Engineer: A phenylalanine juts from a helix of our target, a transcriptional regulator from Natronococcus, into the site covered by a helical minibinder.

The target sequence is MIDNRTDLSGSLSADEAFELLSDGNRRELLLALLDRDLRVGTDPQLSVDTIVESGNRESELCLYHAHLPKLESVAVIDWQRERDEIRTGRRFDELRPLLELLRDHPDAVPGEFS

The starting binder is SEEEAEELEEEAEEVLELAEEAAEALDSGASEEEKERKKKRLKKKAFYYFMRALIFAKENDPGSPESKRVSRAVEIVRERYESVMRR

Computed backbone of the complex, before any changes:
């Protein structure tokens, strides 16, 4: 017996994945999380403080107001607000092949222009 | 495949059209809001194109005629894109 409602939990479309990765700051955050996942092996997590130490205040505000909510809304990250930490979400693996491709070809996409 | 390469050529043309629209806004002295709107649209479409071209390059023989044609188009698009976005 096949339940079509269960199958509707589906993967991100290519358009959805590209939209998530289209911002350079979101790409860098997700690539940092990928690197942590490869190093730790289990329960990878990043403190947001670690991420913002390398940025400026404007980048920090965009992270909290735009990027983290957007990534959380599609379940690619799990944002633990009380601890100010992020972990891979249940759909992170849907982006993983693209993130690995971007990691392996850092010159393929022109950098962010702002 | 040749069909995939043709699709990428069409997408390259779309990116170049958006690049020219952004350049026209920059040349004409359009409002800063209009310039930013055109650049934002260009940036989003270009990212999609570059990602698809990268995927194509990984899935196809780099020595094939279609791969060489795609690679040349990518360089043309990249050069124009960067020229416009730098302004």
């Amino acid at each position: 017996m096949i339940d079509n409602r269960t199958d509707l939990s589906g993967s991100l479309s290519a358009d959805e994945a590209f939209e998530l990765l289209s911002d350079g700051n979101r790409r860098e955050l997700l690539l940092a999380l990928l690197d942590r996942d490869l190093r730790v092996g289990t329960d990878p997590q990043l403190s947001v403080d670690t991420i913002v130490e390398s940025g400026n205040r404007e980048s920090e505000l965009c992270l909290y107001h735009a990027h983290l909510p957007k990534l959380e809304s599609v379940a690619v990250i799990d944002w633990q607000r009380e601890r100010d930490e992020i972990r891979t979400g249940r759909r992170f693996d849907e982006l993983r092949p693209l993130l690995e491709l971007l990691r392996d070809h850092p010159d393929a996409v022109p950098g962010e222009f702002s | 495949s040749e069909e995939e390469a043709e699709e990428l050529e069409e997408e390259a043309e779309e990116v170049l059209e958006l690049a020219e629209e952004a350049a026209e806004a920059l040349d004409s002295g359009a409002s800063e809001e209009e310039k930013e709107r055109k650049k934002k649209r260009l940036k989003k479409k270009a990212f999609y194109y570059f990602m698809r071209a990268l995927i194509f390059a990984k899935e196809n023989d780099p020595g094939s005629p279609e791969s060489k044609r795609v690679s040349r188009a990518v360089e043309i698009v990249r050069e124009r894109y960067e020229s416009v976005m730098r302004r």

How do they meet?

Analyst: Every complex here is a model, and every binding outcome a prediction rather than a measurement. The binder's second helix lies across that phenylalanine, the target's F18, and nearby leucines. Its third helix meets the target's tail, from D107 to F113.

Engineer: Is R78->E in the binder's third helix a favourable mutation?

Analyst: No, it is predicted to be strongly unfavourable. Arginine hydrogen-bonds to the backbone of target D107 and A108 and rests on P110. Glutamate cannot donate those bonds, which may matter in this design, and the mutant finds no reliable placement.

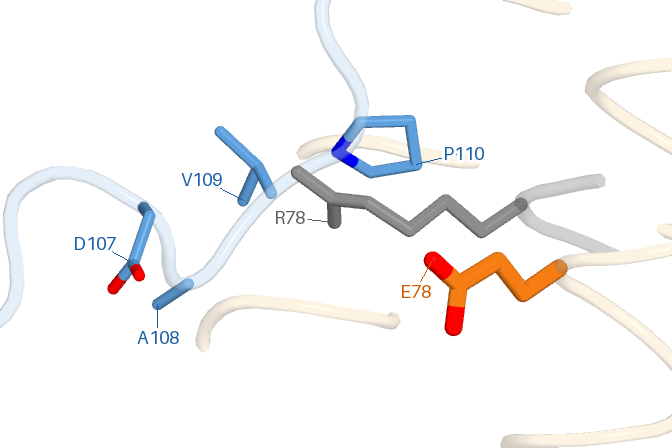
R78->E near target D107, A108 and P110, with the old side chain gray, the new one orange and target residues blue. Only one of the repeated predictions is pictured each time, with dashes for its possible hydrogen bonds; the text goes by what most predictions agree on, which may be fewer bonds.

Engineer: Does the mutant with F47->L, F50->L and Y81->K bind more poorly than the running best?

Analyst: Yes, far more poorly in the prediction. F47 lies against target F18, L21, S22, R27 and V109, while F50 and Y81 share the target's P110. With these rings gone, no convincing complex forms. Lost packing is a plausible cause, though no single mutation can be blamed.

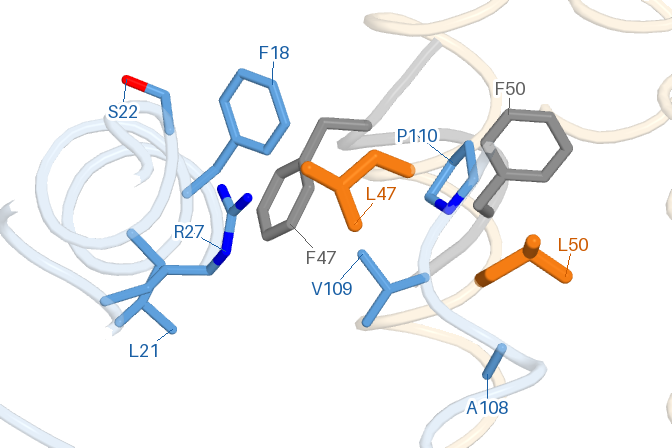
F47->L and F50->L near target F18, L21, V109 and P110.

Engineer: Is the F47->W mutant a stronger binder?

Analyst: Yes, it is predicted to be stronger and becomes the running best. Tryptophan keeps phenylalanine's partners, reaches target L102 and hydrogen-bonds to the F18 backbone. The larger ring, with its NH donor, probably suits this pocket better. Elsewhere, binder I55 gains target F18 and binder M85 leaves F113.

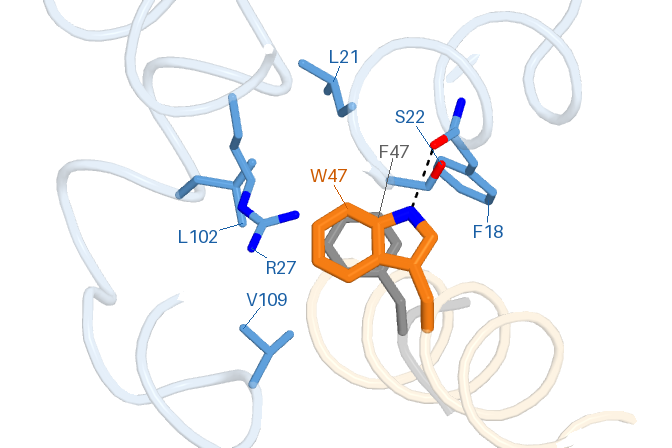
F47->W among target F18, L21, S22, R27, L102 and V109.

Engineer: Do R52->E, I55->F and M85->R together favour binding?

Analyst: No, the prediction is unfavourable. Position 52 stays on target F18, and 55 trades L98 for L101. R85 newly reaches the target's G111, E112 and F113, bonding to the E112 backbone, but binder R78 and E82 lose P110. The gains apparently fail to offset the losses.

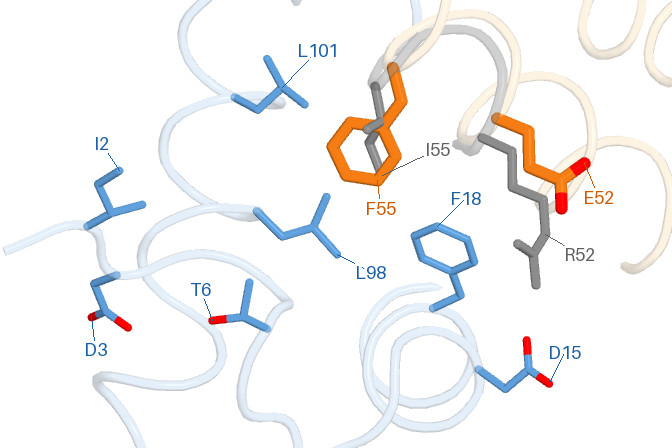
I55->F and R52->E near target D15, F18, L98 and L101.

Engineer: My colleague thinks Y48->N, K58->V and R72->E together weaken binding. Is that so?

Analyst: No, predicted binding improves, and all three carry forward. N48 keeps target F18 but gives up tyrosine's packing and hydrogen bond with D15. V58 touches target L101 as lysine does, and position 72 has no lasting contact either way. The contacts don't explain the gain.

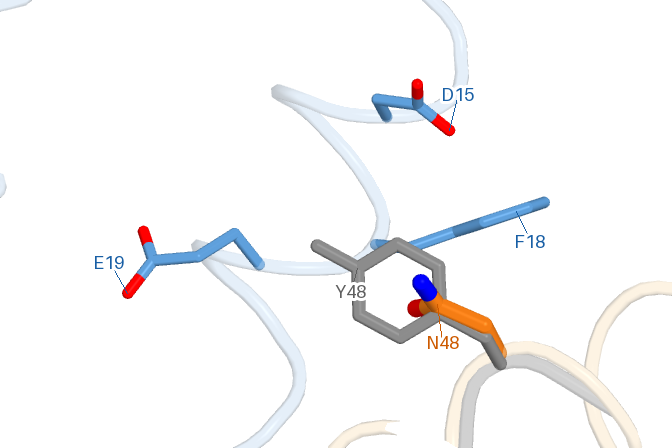
Y48->N beside target D15, F18 and E19.

Engineer: Is the M85->I mutant stronger than the running best?

Analyst: No, it is predicted to be about equivalent, so methionine stays. Both side chains lean on target E112, although binder K43 loses F113. This position seems to accept either hydrophobic shape.

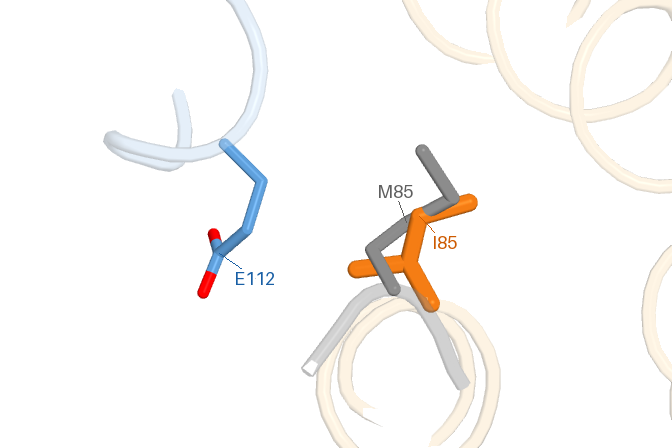
M85->I beside target E112.

Engineer: Is combining R78->Y, Y81->N and M85->K favourable?

Analyst: No, the model finds it very unfavourable. Y78 keeps target P110 but loses arginine's backbone bonds. N81 only grazes F113, where tyrosine covers P110, E112 and F113. K85 stays on E112, and binder E82 loses P110. Together, the mutations probably loosen the hold on the target's tail.

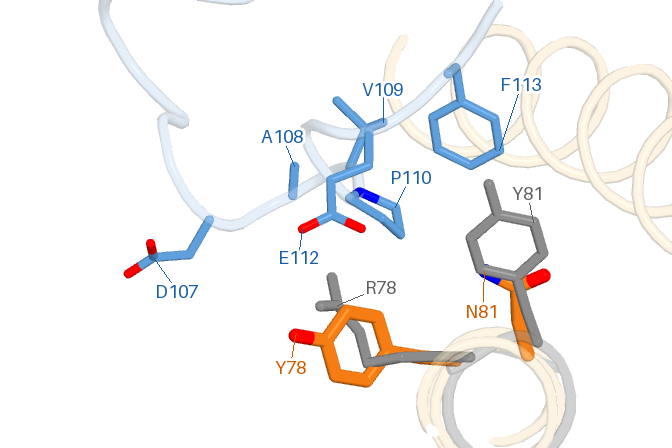
R78->Y and Y81->N along target D107 to F113.

Engineer: Does Y81->M bind more poorly than the running best?

Analyst: No, it is predicted to bind more strongly and takes over as the running best. Methionine touches only target F113, giving up P110 and E112. Binder K43 gains a bond to the E112 backbone, while R78 loses its D107 bond and E82 loses P110. A flexible, nonpolar side chain may let the tail settle better.

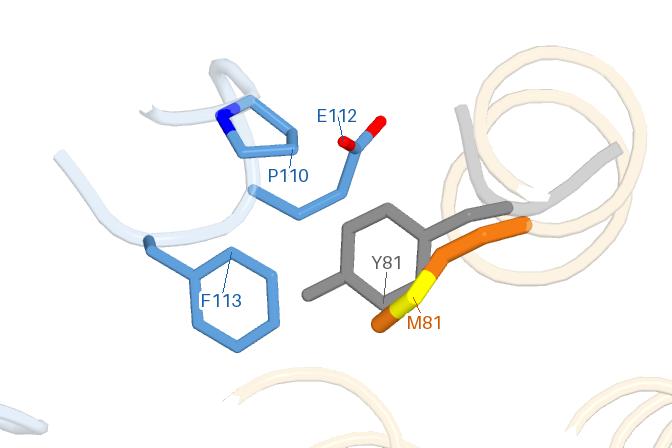
Y81->M near target P110, E112 and F113.

Engineer: In this background, is the R78->E mutant a stronger binder?

Analyst: No, predicted binding is comparable, and arginine stays. Glutamate keeps target P110 and loses the remaining backbone bond, to A108. The mutation that badly hurts the starting design is tolerated here, perhaps because the interface now depends less on R78.

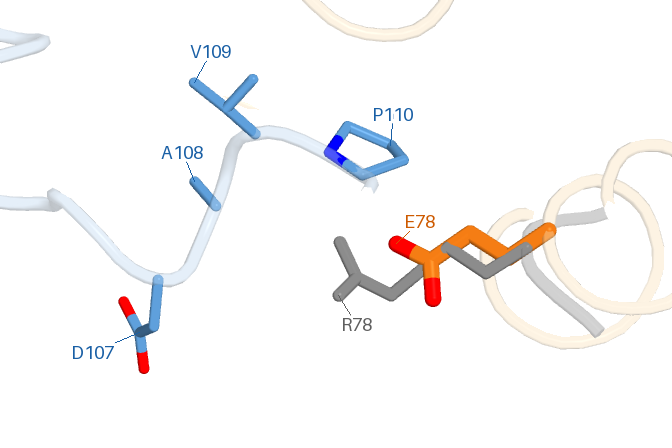
R78->E beside target D107, A108, V109 and P110.

Engineer: Are M51->E, L54->E and R78->Y favourable as a set?

Analyst: No, they are predicted to be highly unfavourable. M51 sits against target F18 and L102, L54 against L101, H105 and A108, and R78 against A108 and P110. The mutant has no dependable docking position. Burying charges on a greasy surface is probably costly, though the tyrosine may contribute.

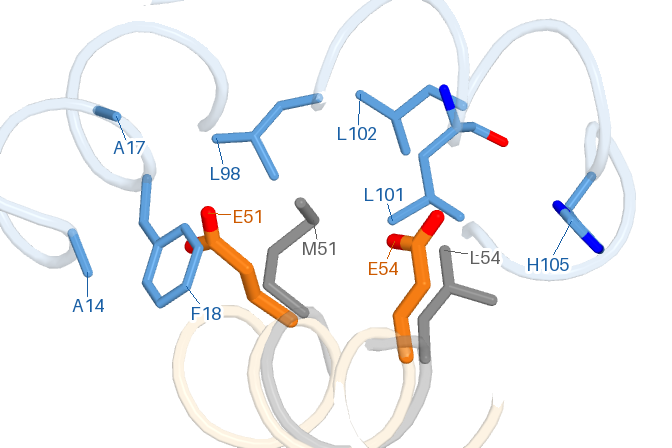
L54->E and M51->E near target F18, L101, L102 and H105, with the mutant overlaid on the earlier design's pose.

Engineer: Is it true that W47->F binds more poorly than the running best?

Analyst: Yes, much more poorly in the model. Phenylalanine keeps most partners but loses target F113 and the bond to the F18 backbone. Binder I55 also leaves F18 and L98, and K43 loses its E112 bond. Tryptophan seems to support contacts beyond its own.

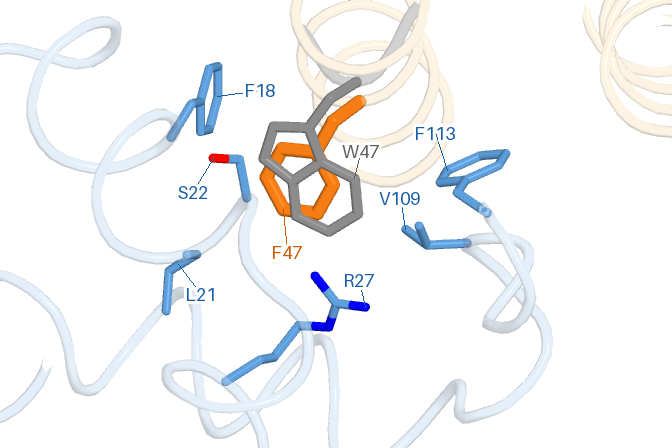
W47->F among target F18, L21, S22, R27, V109 and F113.

Engineer: Is the M81->Q mutant a stronger binder?

Analyst: No, it is predicted to be weaker. Glutamine keeps target F113 and adds a hydrogen bond to E112, while binder R78 loses its A108 bond. A polar amide may be a poorer neighbour than methionine for the F113 ring.

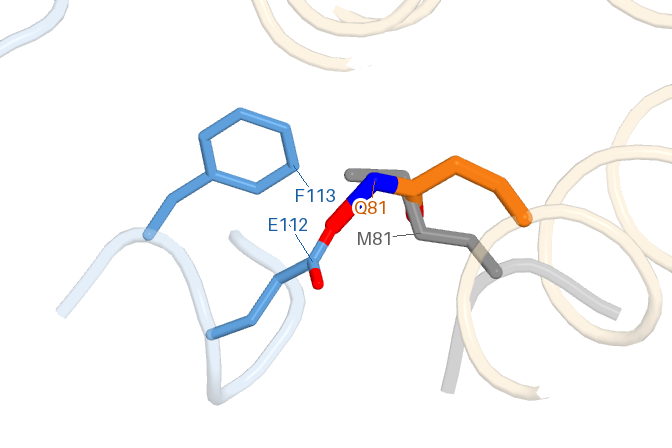
M81->Q beside target E112 and F113.

Engineer: Is W47->A a favourable mutation?

Analyst: No, the prediction is unfavourable. Of tryptophan's partners, alanine reaches only target S22. Binder K44 gains S22 and a salt bridge to E19, and F50 shifts from F113 to V109, but K43 loses its E112 bond and I55 loses L98. The rearrangement apparently cannot replace the ring.

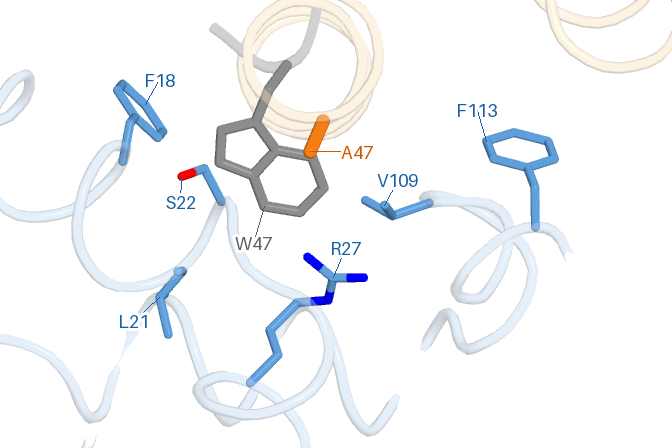
W47->A facing target F18, L21, S22, R27, V109 and F113.

Engineer: Does the mutant with K43->L, F50->L and E82->V bind more poorly?

Analyst: Yes, predicted binding is far poorer. K43 bonds to the target's E112 backbone and touches F113, F50 covers P110 and F113, and E82 merely brushes E112. The mutant cannot be placed with confidence. Both mutants containing F50->L fare badly, but neither isolates it.

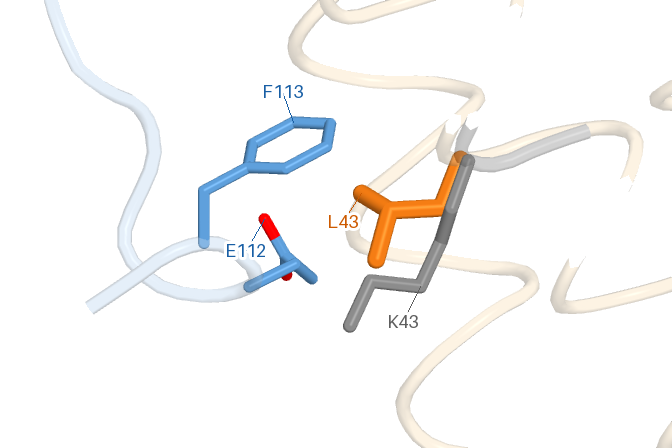
K43->L near target E112 and F113, with the mutant overlaid on the earlier design's pose.

Engineer: Is the N48->Y mutant stronger than the running best?

Analyst: No, it is computed to be weaker. Tyrosine keeps target F18 and regains packing on D15, without the original hydrogen bond. This isolates a preference for asparagine here, though the contacts don't say why.

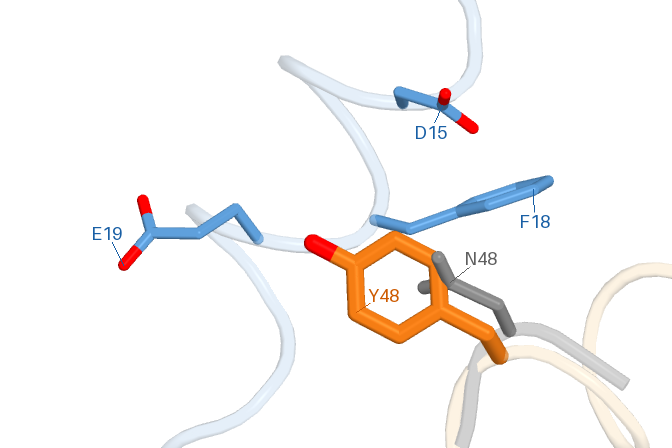
N48->Y beside target D15, F18 and E19.

Engineer: Does W47->S favour binding?

Analyst: No, it is predicted to be severely unfavourable, with no trustworthy complex. Serine is presumably too small to span target F18, L21, V109 and F113 as tryptophan does. Size alone cannot be the explanation, since alanine suffers less than either serine or phenylalanine.

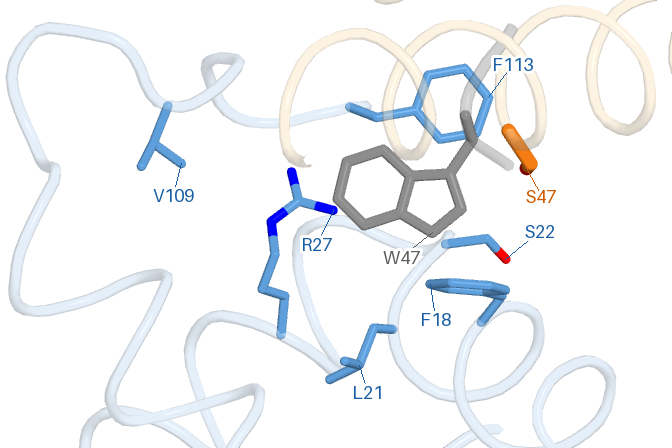
W47->S facing target F18, L21, S22, R27, V109 and F113.

Engineer: Which design is best overall?

Analyst: The one carrying F47->W, Y48->N, K58->V, R72->E and Y81->M. It is predicted to bind far better than the start, with a confidently modelled interface.

Its sequence is SEEEAEELEEEAEEVLELAEEAAEALDSGASEEEKERKKKRLKKKAWNYFMRALIFAVENDPGSPESKRVSEAVEIVRERMESVMRR

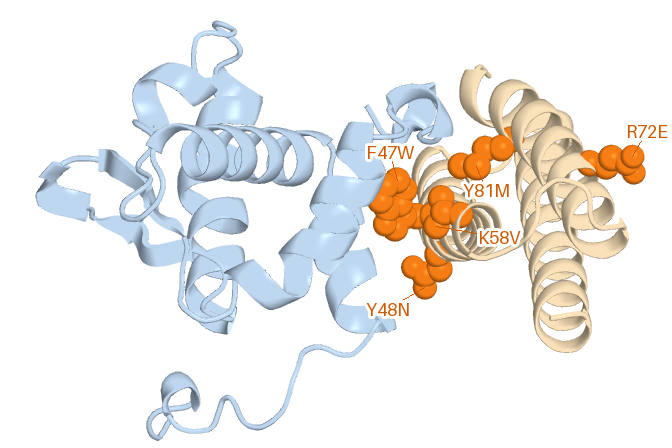
The final complex, with the target pale blue, the binder pale orange and side chains that differ from the start as orange spheres.

Engineer: What does this target want from a binder?

Analyst: The predictions favour tryptophan at binder position 47, packing between target F18 and the tail while bonding to the F18 backbone. Nonpolar M51, L54, I55 and V58 cover the patch formed by target F18, L98, L101 and L102, and asparagine beats tyrosine at 48.

At the target's tail, methionine at binder position 81 does better against F113 than tyrosine or glutamine. F50 covers P110 and F113, and K43 and R78 bond to the backbone, though the need for R78 depends on the background. Position 85 accepts methionine or isoleucine.

The predictions argue against shrinking residue 47 and, less certainly because those mutations come in groups, against acids at 51 and 54 or leucine at 50. An added contact or hydrogen bond does not by itself improve predicted binding.